Mutating a nanobody against an RrF2 family regulator

The target is an RrF2 family transcriptional regulator from Oscillibacter ruminantium, with the sequence: MNSDFCVAVHAVVYLNHKKEICSSEQLSENICTHPARIRRVLAKLRKSGLLDAVDSGPKGGYRFTGKPEQITLADIAAALEITFVEPGWRSGNTDMECLIASGMGSLMDEVFDDLNTRCQSRLKEITISDLDHELFGVKNAKK

The site is a mostly helical, charge-rich surface near its C-terminal end. The binder is a 113-residue nanobody that starts as: QVQLQESGGGLVQAGGSLRLSCAASGNTDSIYSMGWYRQAPGKEREFVAAINYEGSARYADSVKGRFTISRDNAKNTVYLQMNSLKPEDTAVYYCASVLRRYWGQGTQVTVSS

All structures and outcomes here are computed by a structural model, so they are plausible but untested by experiment. Residues are numbered sequentially along each chain, without an antibody scheme. Each step mutates the binder and is compared with the incumbent, the best design so far.

Binder Tyr32, in CDR1, rests against target Ser129, Asp130, His133 and Val138. Is predicted binding preserved, improved, or reduced following Y32F? Greatly reduced. The model cannot place the variant reliably. Only a hydroxyl is removed, so a polar tip may matter beside this largely polar patch.

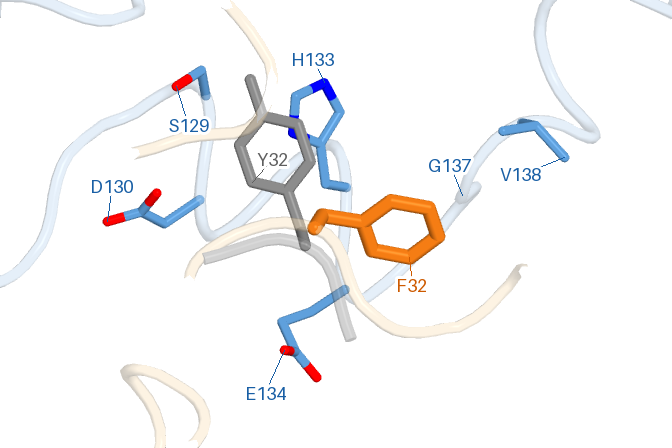
Y32F, with the old side chain gray, the new one orange, and target residues including Ser129, Asp130 and His133 blue. In every panel, a dashed line is a polar contact in that particular model; a bond that most other predictions lack is treated as absent in the text.

Consider Y53V, at a CDR2 tyrosine that leans on target Val138. Does it raise, lower, or preserve modelled binding? It lowers it. No dependable complex emerges, perhaps because valine is too short to reach Val138.

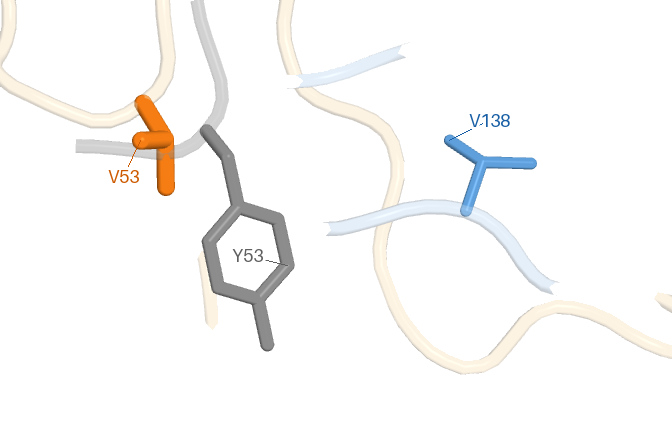
Y53V beside target Val138.

Binder Asp29, in CDR1, only grazes target Val138. Does D29L compromise recognition of the target? Yes, predicted recognition is severely compromised, and the binder's placement becomes uncertain. So faint a contact does not explain so large a loss.

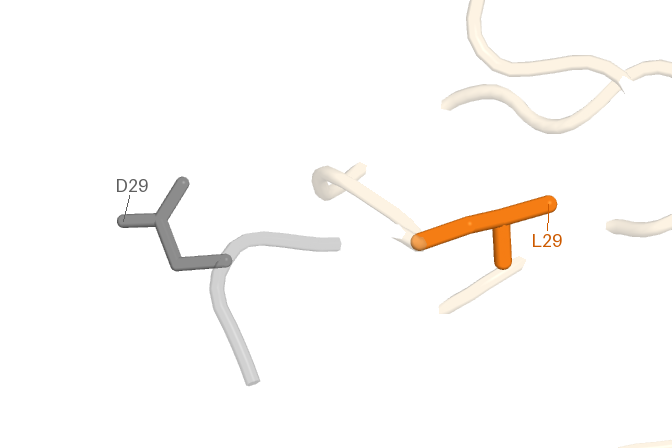
D29L laid onto the incumbent's pose, with no target residue near enough to draw.

Binder Ser33, in CDR1, hydrogen-bonds to target Asp130. What effect does S33K have on affinity? Predicted affinity decreases, and no clear binding mode remains. Although lysine complements aspartate in charge, it may be too long for a space that suits serine.

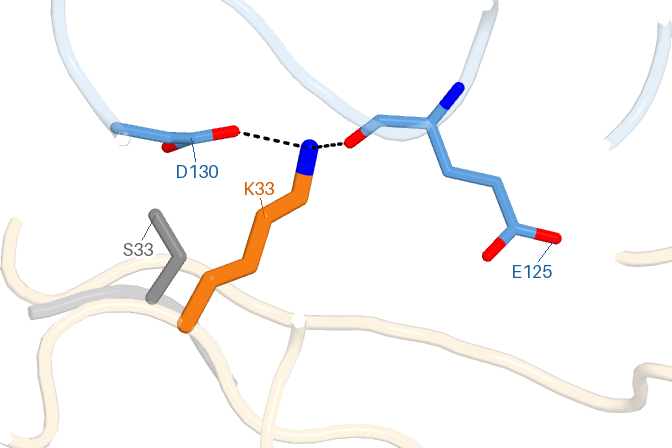
S33K with target Glu125 and Asp130.

Binder Arg100, in CDR3, lies against target Glu134 and forms a salt bridge with it. Does R100K affect binding? It doesn't appear to in the prediction, and the incumbent stays. Lysine keeps both interactions, suggesting that either positive side chain serves. Elsewhere, binder Arg58 gains a hydrogen bond to the backbone of target Lys124.

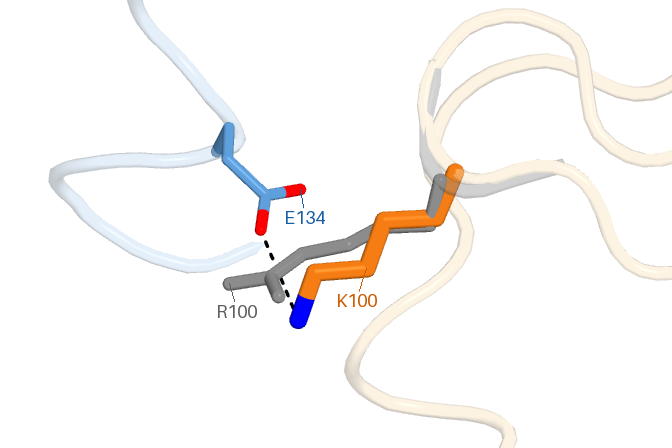
R100K beside target Glu134.

Binder Leu99, in CDR3, touches target Ile126, Leu131 and Glu134, and its backbone hydrogen-bonds to Arg122. Binder Asp29 and Tyr53 lie by target Val138. Does D29L+Y53I+L99R compromise binding relative to the incumbent? Yes, predicted binding suffers badly, with no trustworthy pose. Placing a charge against hydrophobic residues may hurt, but D29L alone is already very costly.

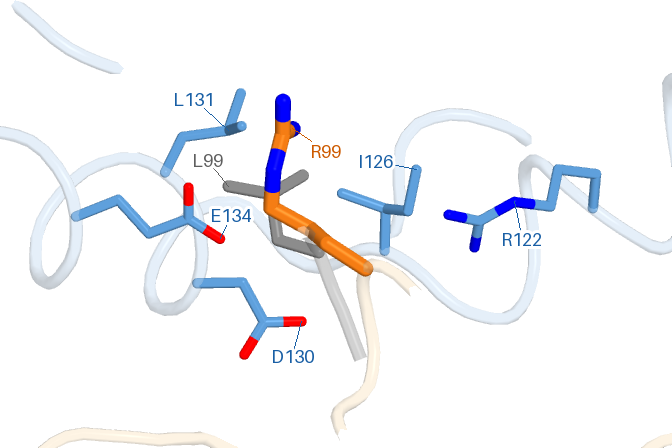
L99R among target Arg122, Ile126, Asp130, Leu131 and Glu134.

Binder Ser56, in CDR2, brushes target Glu69. Is computed binding preserved, improved, or reduced following S56P? Reduced. The model settles on no firm arrangement. Proline restricts the backbone and removes an amide hydrogen, which could distort the loop.

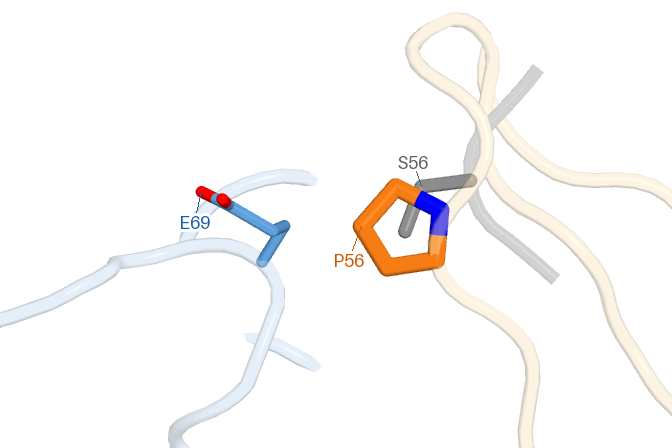
S56P near target Glu69.

Consider E54Y, at a CDR2 glutamate in marginal contact with target His133. Does it raise, lower, or preserve predicted binding? It preserves it, and the mutation is not kept. The tyrosine only skims His133 and Val138, probably too lightly to matter, while binder Tyr32 gains a hydrogen bond to target Ser129.

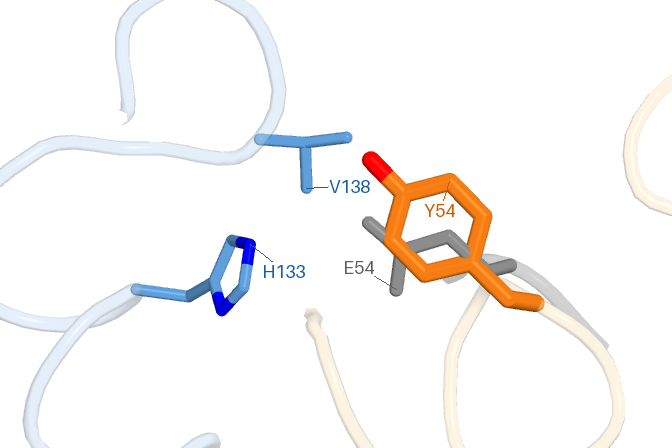
E54Y near target His133 and Val138.

Binder Val98, in CDR3, hydrogen-bonds through its backbone to target Arg122. Does V98Q compromise recognition? Yes, modelled recognition is compromised, and the pose is in doubt. Glutamine could make the same backbone bond, so the cost may come from replacing a nonpolar side chain with a polar one.

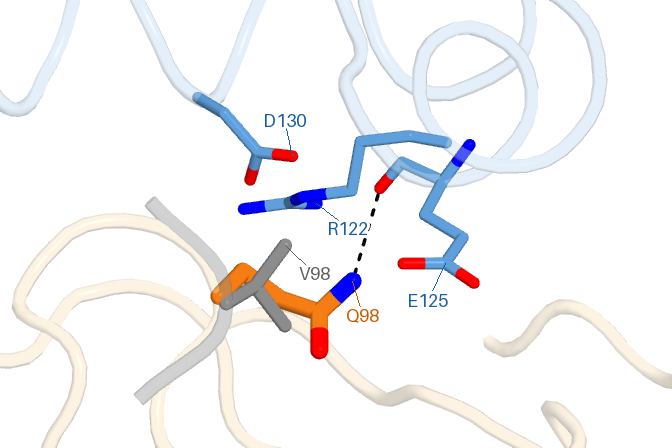
V98Q with target Arg122, Glu125 and Asp130.

Binder Arg101, in CDR3, forms a salt bridge with target Glu125 while touching the like-charged Arg122. Binder Tyr32 covers the patch around target His133, which binder Glu54 just reaches. What does Y32T+E54D+R101K do to affinity? Expected affinity decreases sharply, leaving no reliable complex. All three side chains shorten and may lose reach, but their effects cannot be separated.

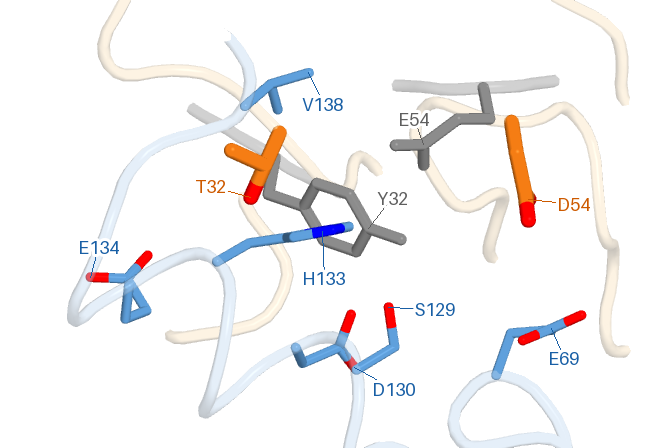
Y32T+E54D with target residues including Glu69, Ser129, Asp130 and His133.

Binder Tyr32 still lies against target Ser129, Asp130, His133 and Val138. Does Y32R affect binding? It seems to: predicted binding weakens, and the starting design remains the incumbent. The variant has no well-defined placement. In this setting, flexible arginine may not replace the ring's packing.

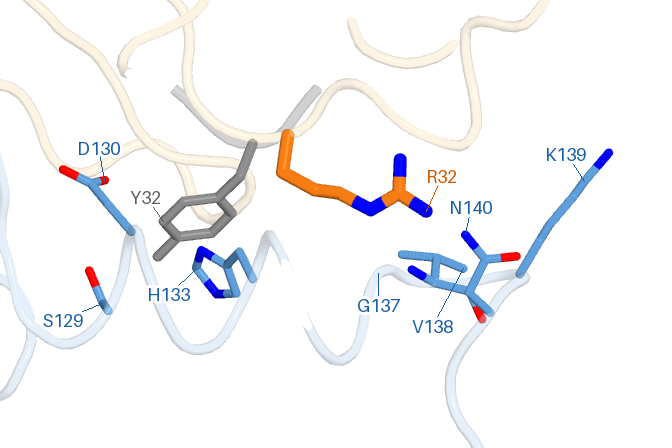
Y32R with target residues including Asp130, His133, Gly137 and Val138.

Binder Leu99 meets target Ile126, Leu131 and Glu134. Does L99V compromise binding relative to the incumbent? No, it is a predicted improvement and becomes the incumbent. Valine keeps the backbone bond to target Arg122 and contacts Asp130, Leu131 and Glu134. Binder Val98 now touches target Ile126, binder Asp29 makes a backbone-to-backbone hydrogen bond with target Val138, and binder Arg101 stops pressing on target Arg122. The smaller hydrophobic side chain may let the loops settle better.

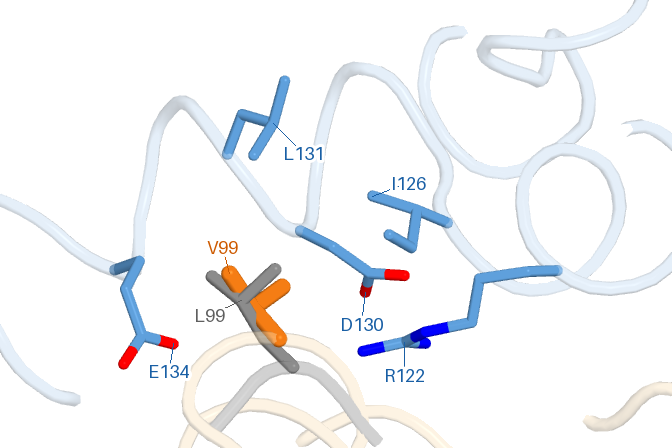
L99V among target Arg122, Ile126, Asp130, Leu131 and Glu134.

In this incumbent, binder Tyr53 still rests on target Val138. Is predicted binding preserved, improved, or reduced following Y53L? Reduced. Leucine keeps that contact, but binder Tyr32 loses a hydrogen bond to target His133, and binder Val99 loses touch with target Leu131. The cost may come from a shift across the interface.

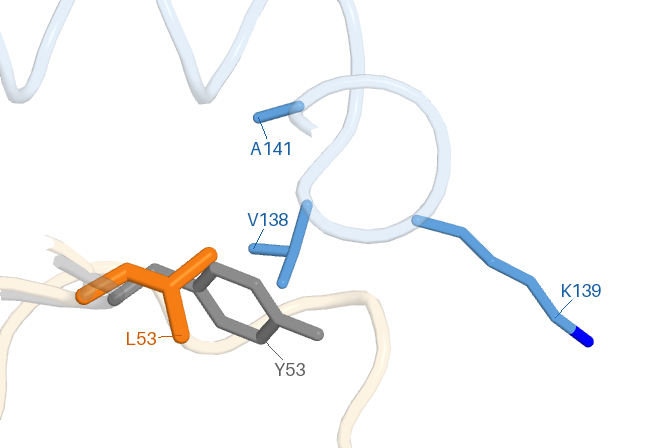
Y53L with target Val138, Lys139 and Ala141.

Consider V98M, where the binder's valine touches target Ile126 and bonds through its backbone to Arg122. Does it raise, lower, or preserve computed binding? It raises it, and V98M joins L99V in the incumbent. Methionine keeps the backbone bond and lies against target Glu125, while binder Arg100 gains a hydrogen bond to the backbone of target Glu134. Since the similarly long glutamine fares worse in the starting design, length probably helps only with nonpolar character.

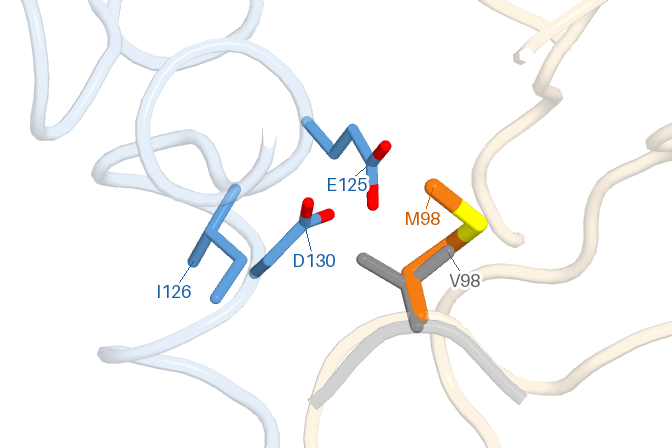
V98M with target Glu125, Ile126 and Asp130.

Binder Tyr32 now contacts target Ser129, Asp130 and His133, hydrogen-bonding to the last. Binder Tyr53 meets target Val138, and binder Ser56 meets target Glu69. Does Y32R+Y53L+S56H compromise recognition? No, predicted recognition improves, and all three mutations are carried forward.

Arg32 hydrogen-bonds to the backbone of target His133 and lies along His133, Glu134 and Gly137. Leu53 covers target His133, Gly137 and Val138, and His56 stays against target Glu69. Binder Asn52 gains a hydrogen bond to target Ser129 and contact with His133, and binder Ser33 nestles against target Asp130, although binder Asp29 lets go of target Gly137 and Val138. Y32R and Y53L each hurt alone in earlier incumbents, so CDR1 and CDR2 may be rearranging together. S56H is not tested alone, and no single mutation can take the credit.

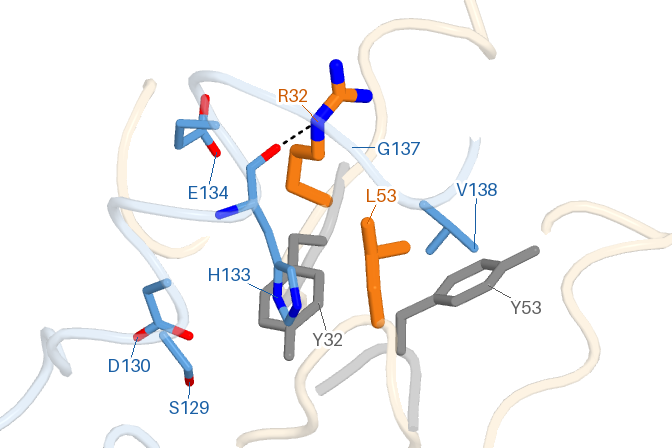
Y32R+Y53L with target residues including His133, Glu134, Gly137 and Val138.

Binder Arg58, in CDR2, bonds to the backbone of target Glu125, touches Thr127 and forms a salt bridge with Asp130. Binder Asn52 bonds to target Ser129 and, like binder Leu53, contacts target His133. How does N52S+L53Q+R58L change affinity? Predicted affinity decreases steeply, and the model finds no convincing fit. Polar links and hydrophobic packing are probably lost together, in unknown shares.

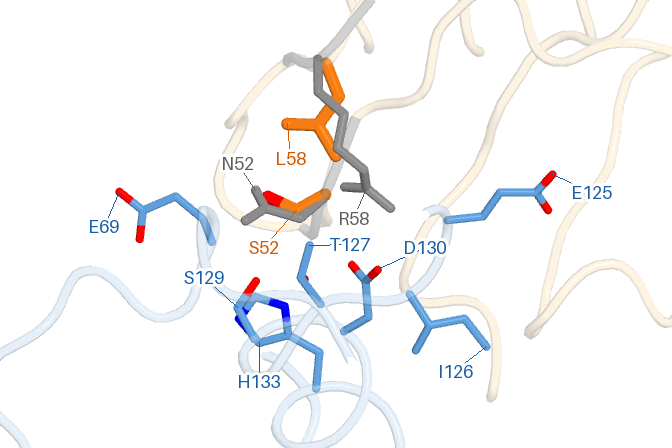
N52S+R58L laid onto the incumbent's pose, with target residues including Glu125, Thr127, Ser129 and Asp130.

Binder Ser33 both touches and hydrogen-bonds to target Asp130. Does S33E affect binding? It seems to: modelled binding weakens greatly, with no credible pose. Glutamate likely crowds and repels Asp130. As lysine also loses here, size seems to matter as well as charge.

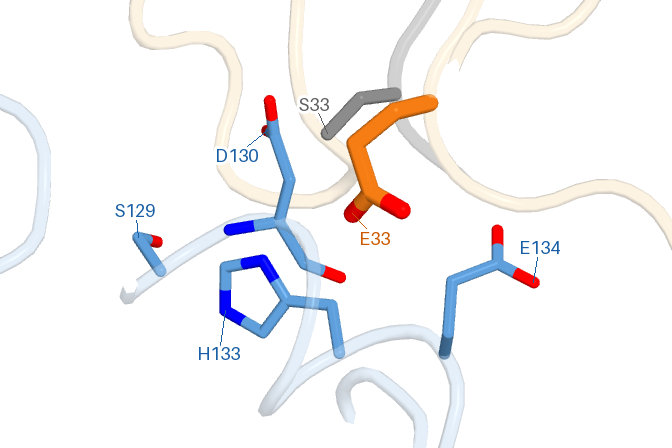
S33E with target Ser129, Asp130, His133 and Glu134.

Binder Glu54 touches target His133, binder Val99 sits against target Asp130, Leu131 and Glu134, and binder Arg101 pairs with target Glu125. Does E54D+V99N+R101K compromise binding relative to the incumbent? Yes, the predicted loss is large, and the complex is unresolved. Polar asparagine may suit Leu131 poorly, but E54D and R101K also appear in an earlier heavy loss, so the cause stays open.

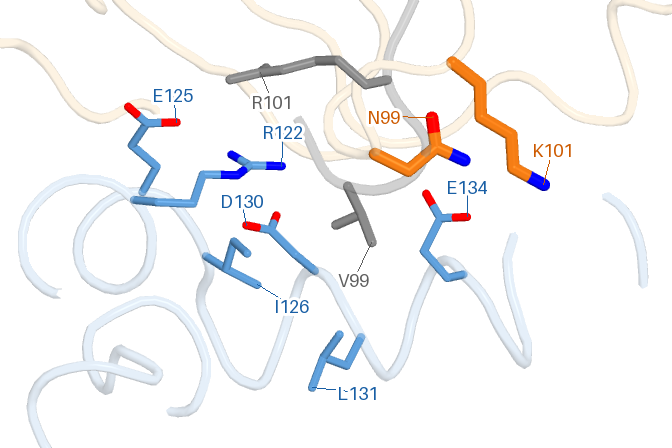
V99N+R101K with target residues including Arg122, Glu125, Leu131 and Glu134.

The best design overall carries Y32R+Y53L+S56H+V98M+L99V. It is predicted to bind far better than the starting design, with a confidently modelled interface, and its sequence is: QVQLQESGGGLVQAGGSLRLSCAASGNTDSIRSMGWYRQAPGKEREFVAAINLEGHARYADSVKGRFTISRDNAKNTVYLQMNSLKPEDTAVYYCASMVRRYWGQGTQVTVSS

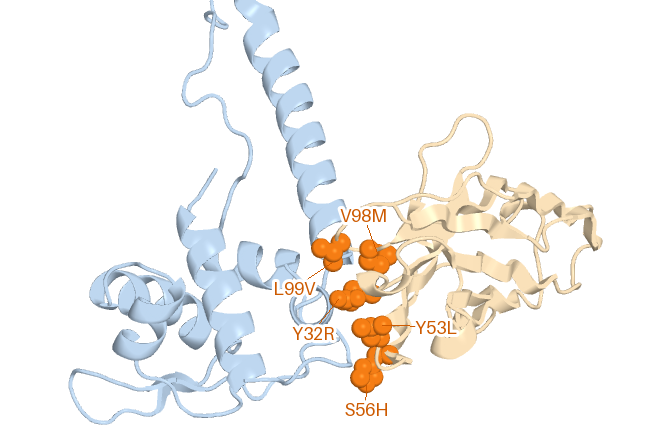
The whole final complex, with the target pale blue, the binder pale orange, and side chains that differ from the start as orange spheres.

The predictions favor a binder that combines nonpolar packing with partners for the target's charges. In CDR3, they favor methionine at 98 against target Glu125 and compact valine at 99 against target Leu131. Positive side chains at 100 and 101 pair with target Glu134 and Glu125, and lysine does as well as arginine at 100. The framework contributes too, though no step tests it: binder Tyr37 and Phe47 meet target Glu125, and binder Glu44 pairs with target Arg118.

In CDR1 and CDR2, the favored design has a small hydrogen-bonding serine at 33 and arginine at 58 for target Asp130, with asparagine at 52 for target Ser129. Arginine at 32 and leucine at 53 cover the target's His133 to Val138 stretch, but are favored only as a set with histidine at 56. The predictions argue against long charged residues at 33, proline at 56, leucine at 29, glutamine at 98 and the lone replacements tried at 32 and 53. Polar residues at 99 also look unfavorable, though that evidence comes only from combined mutations.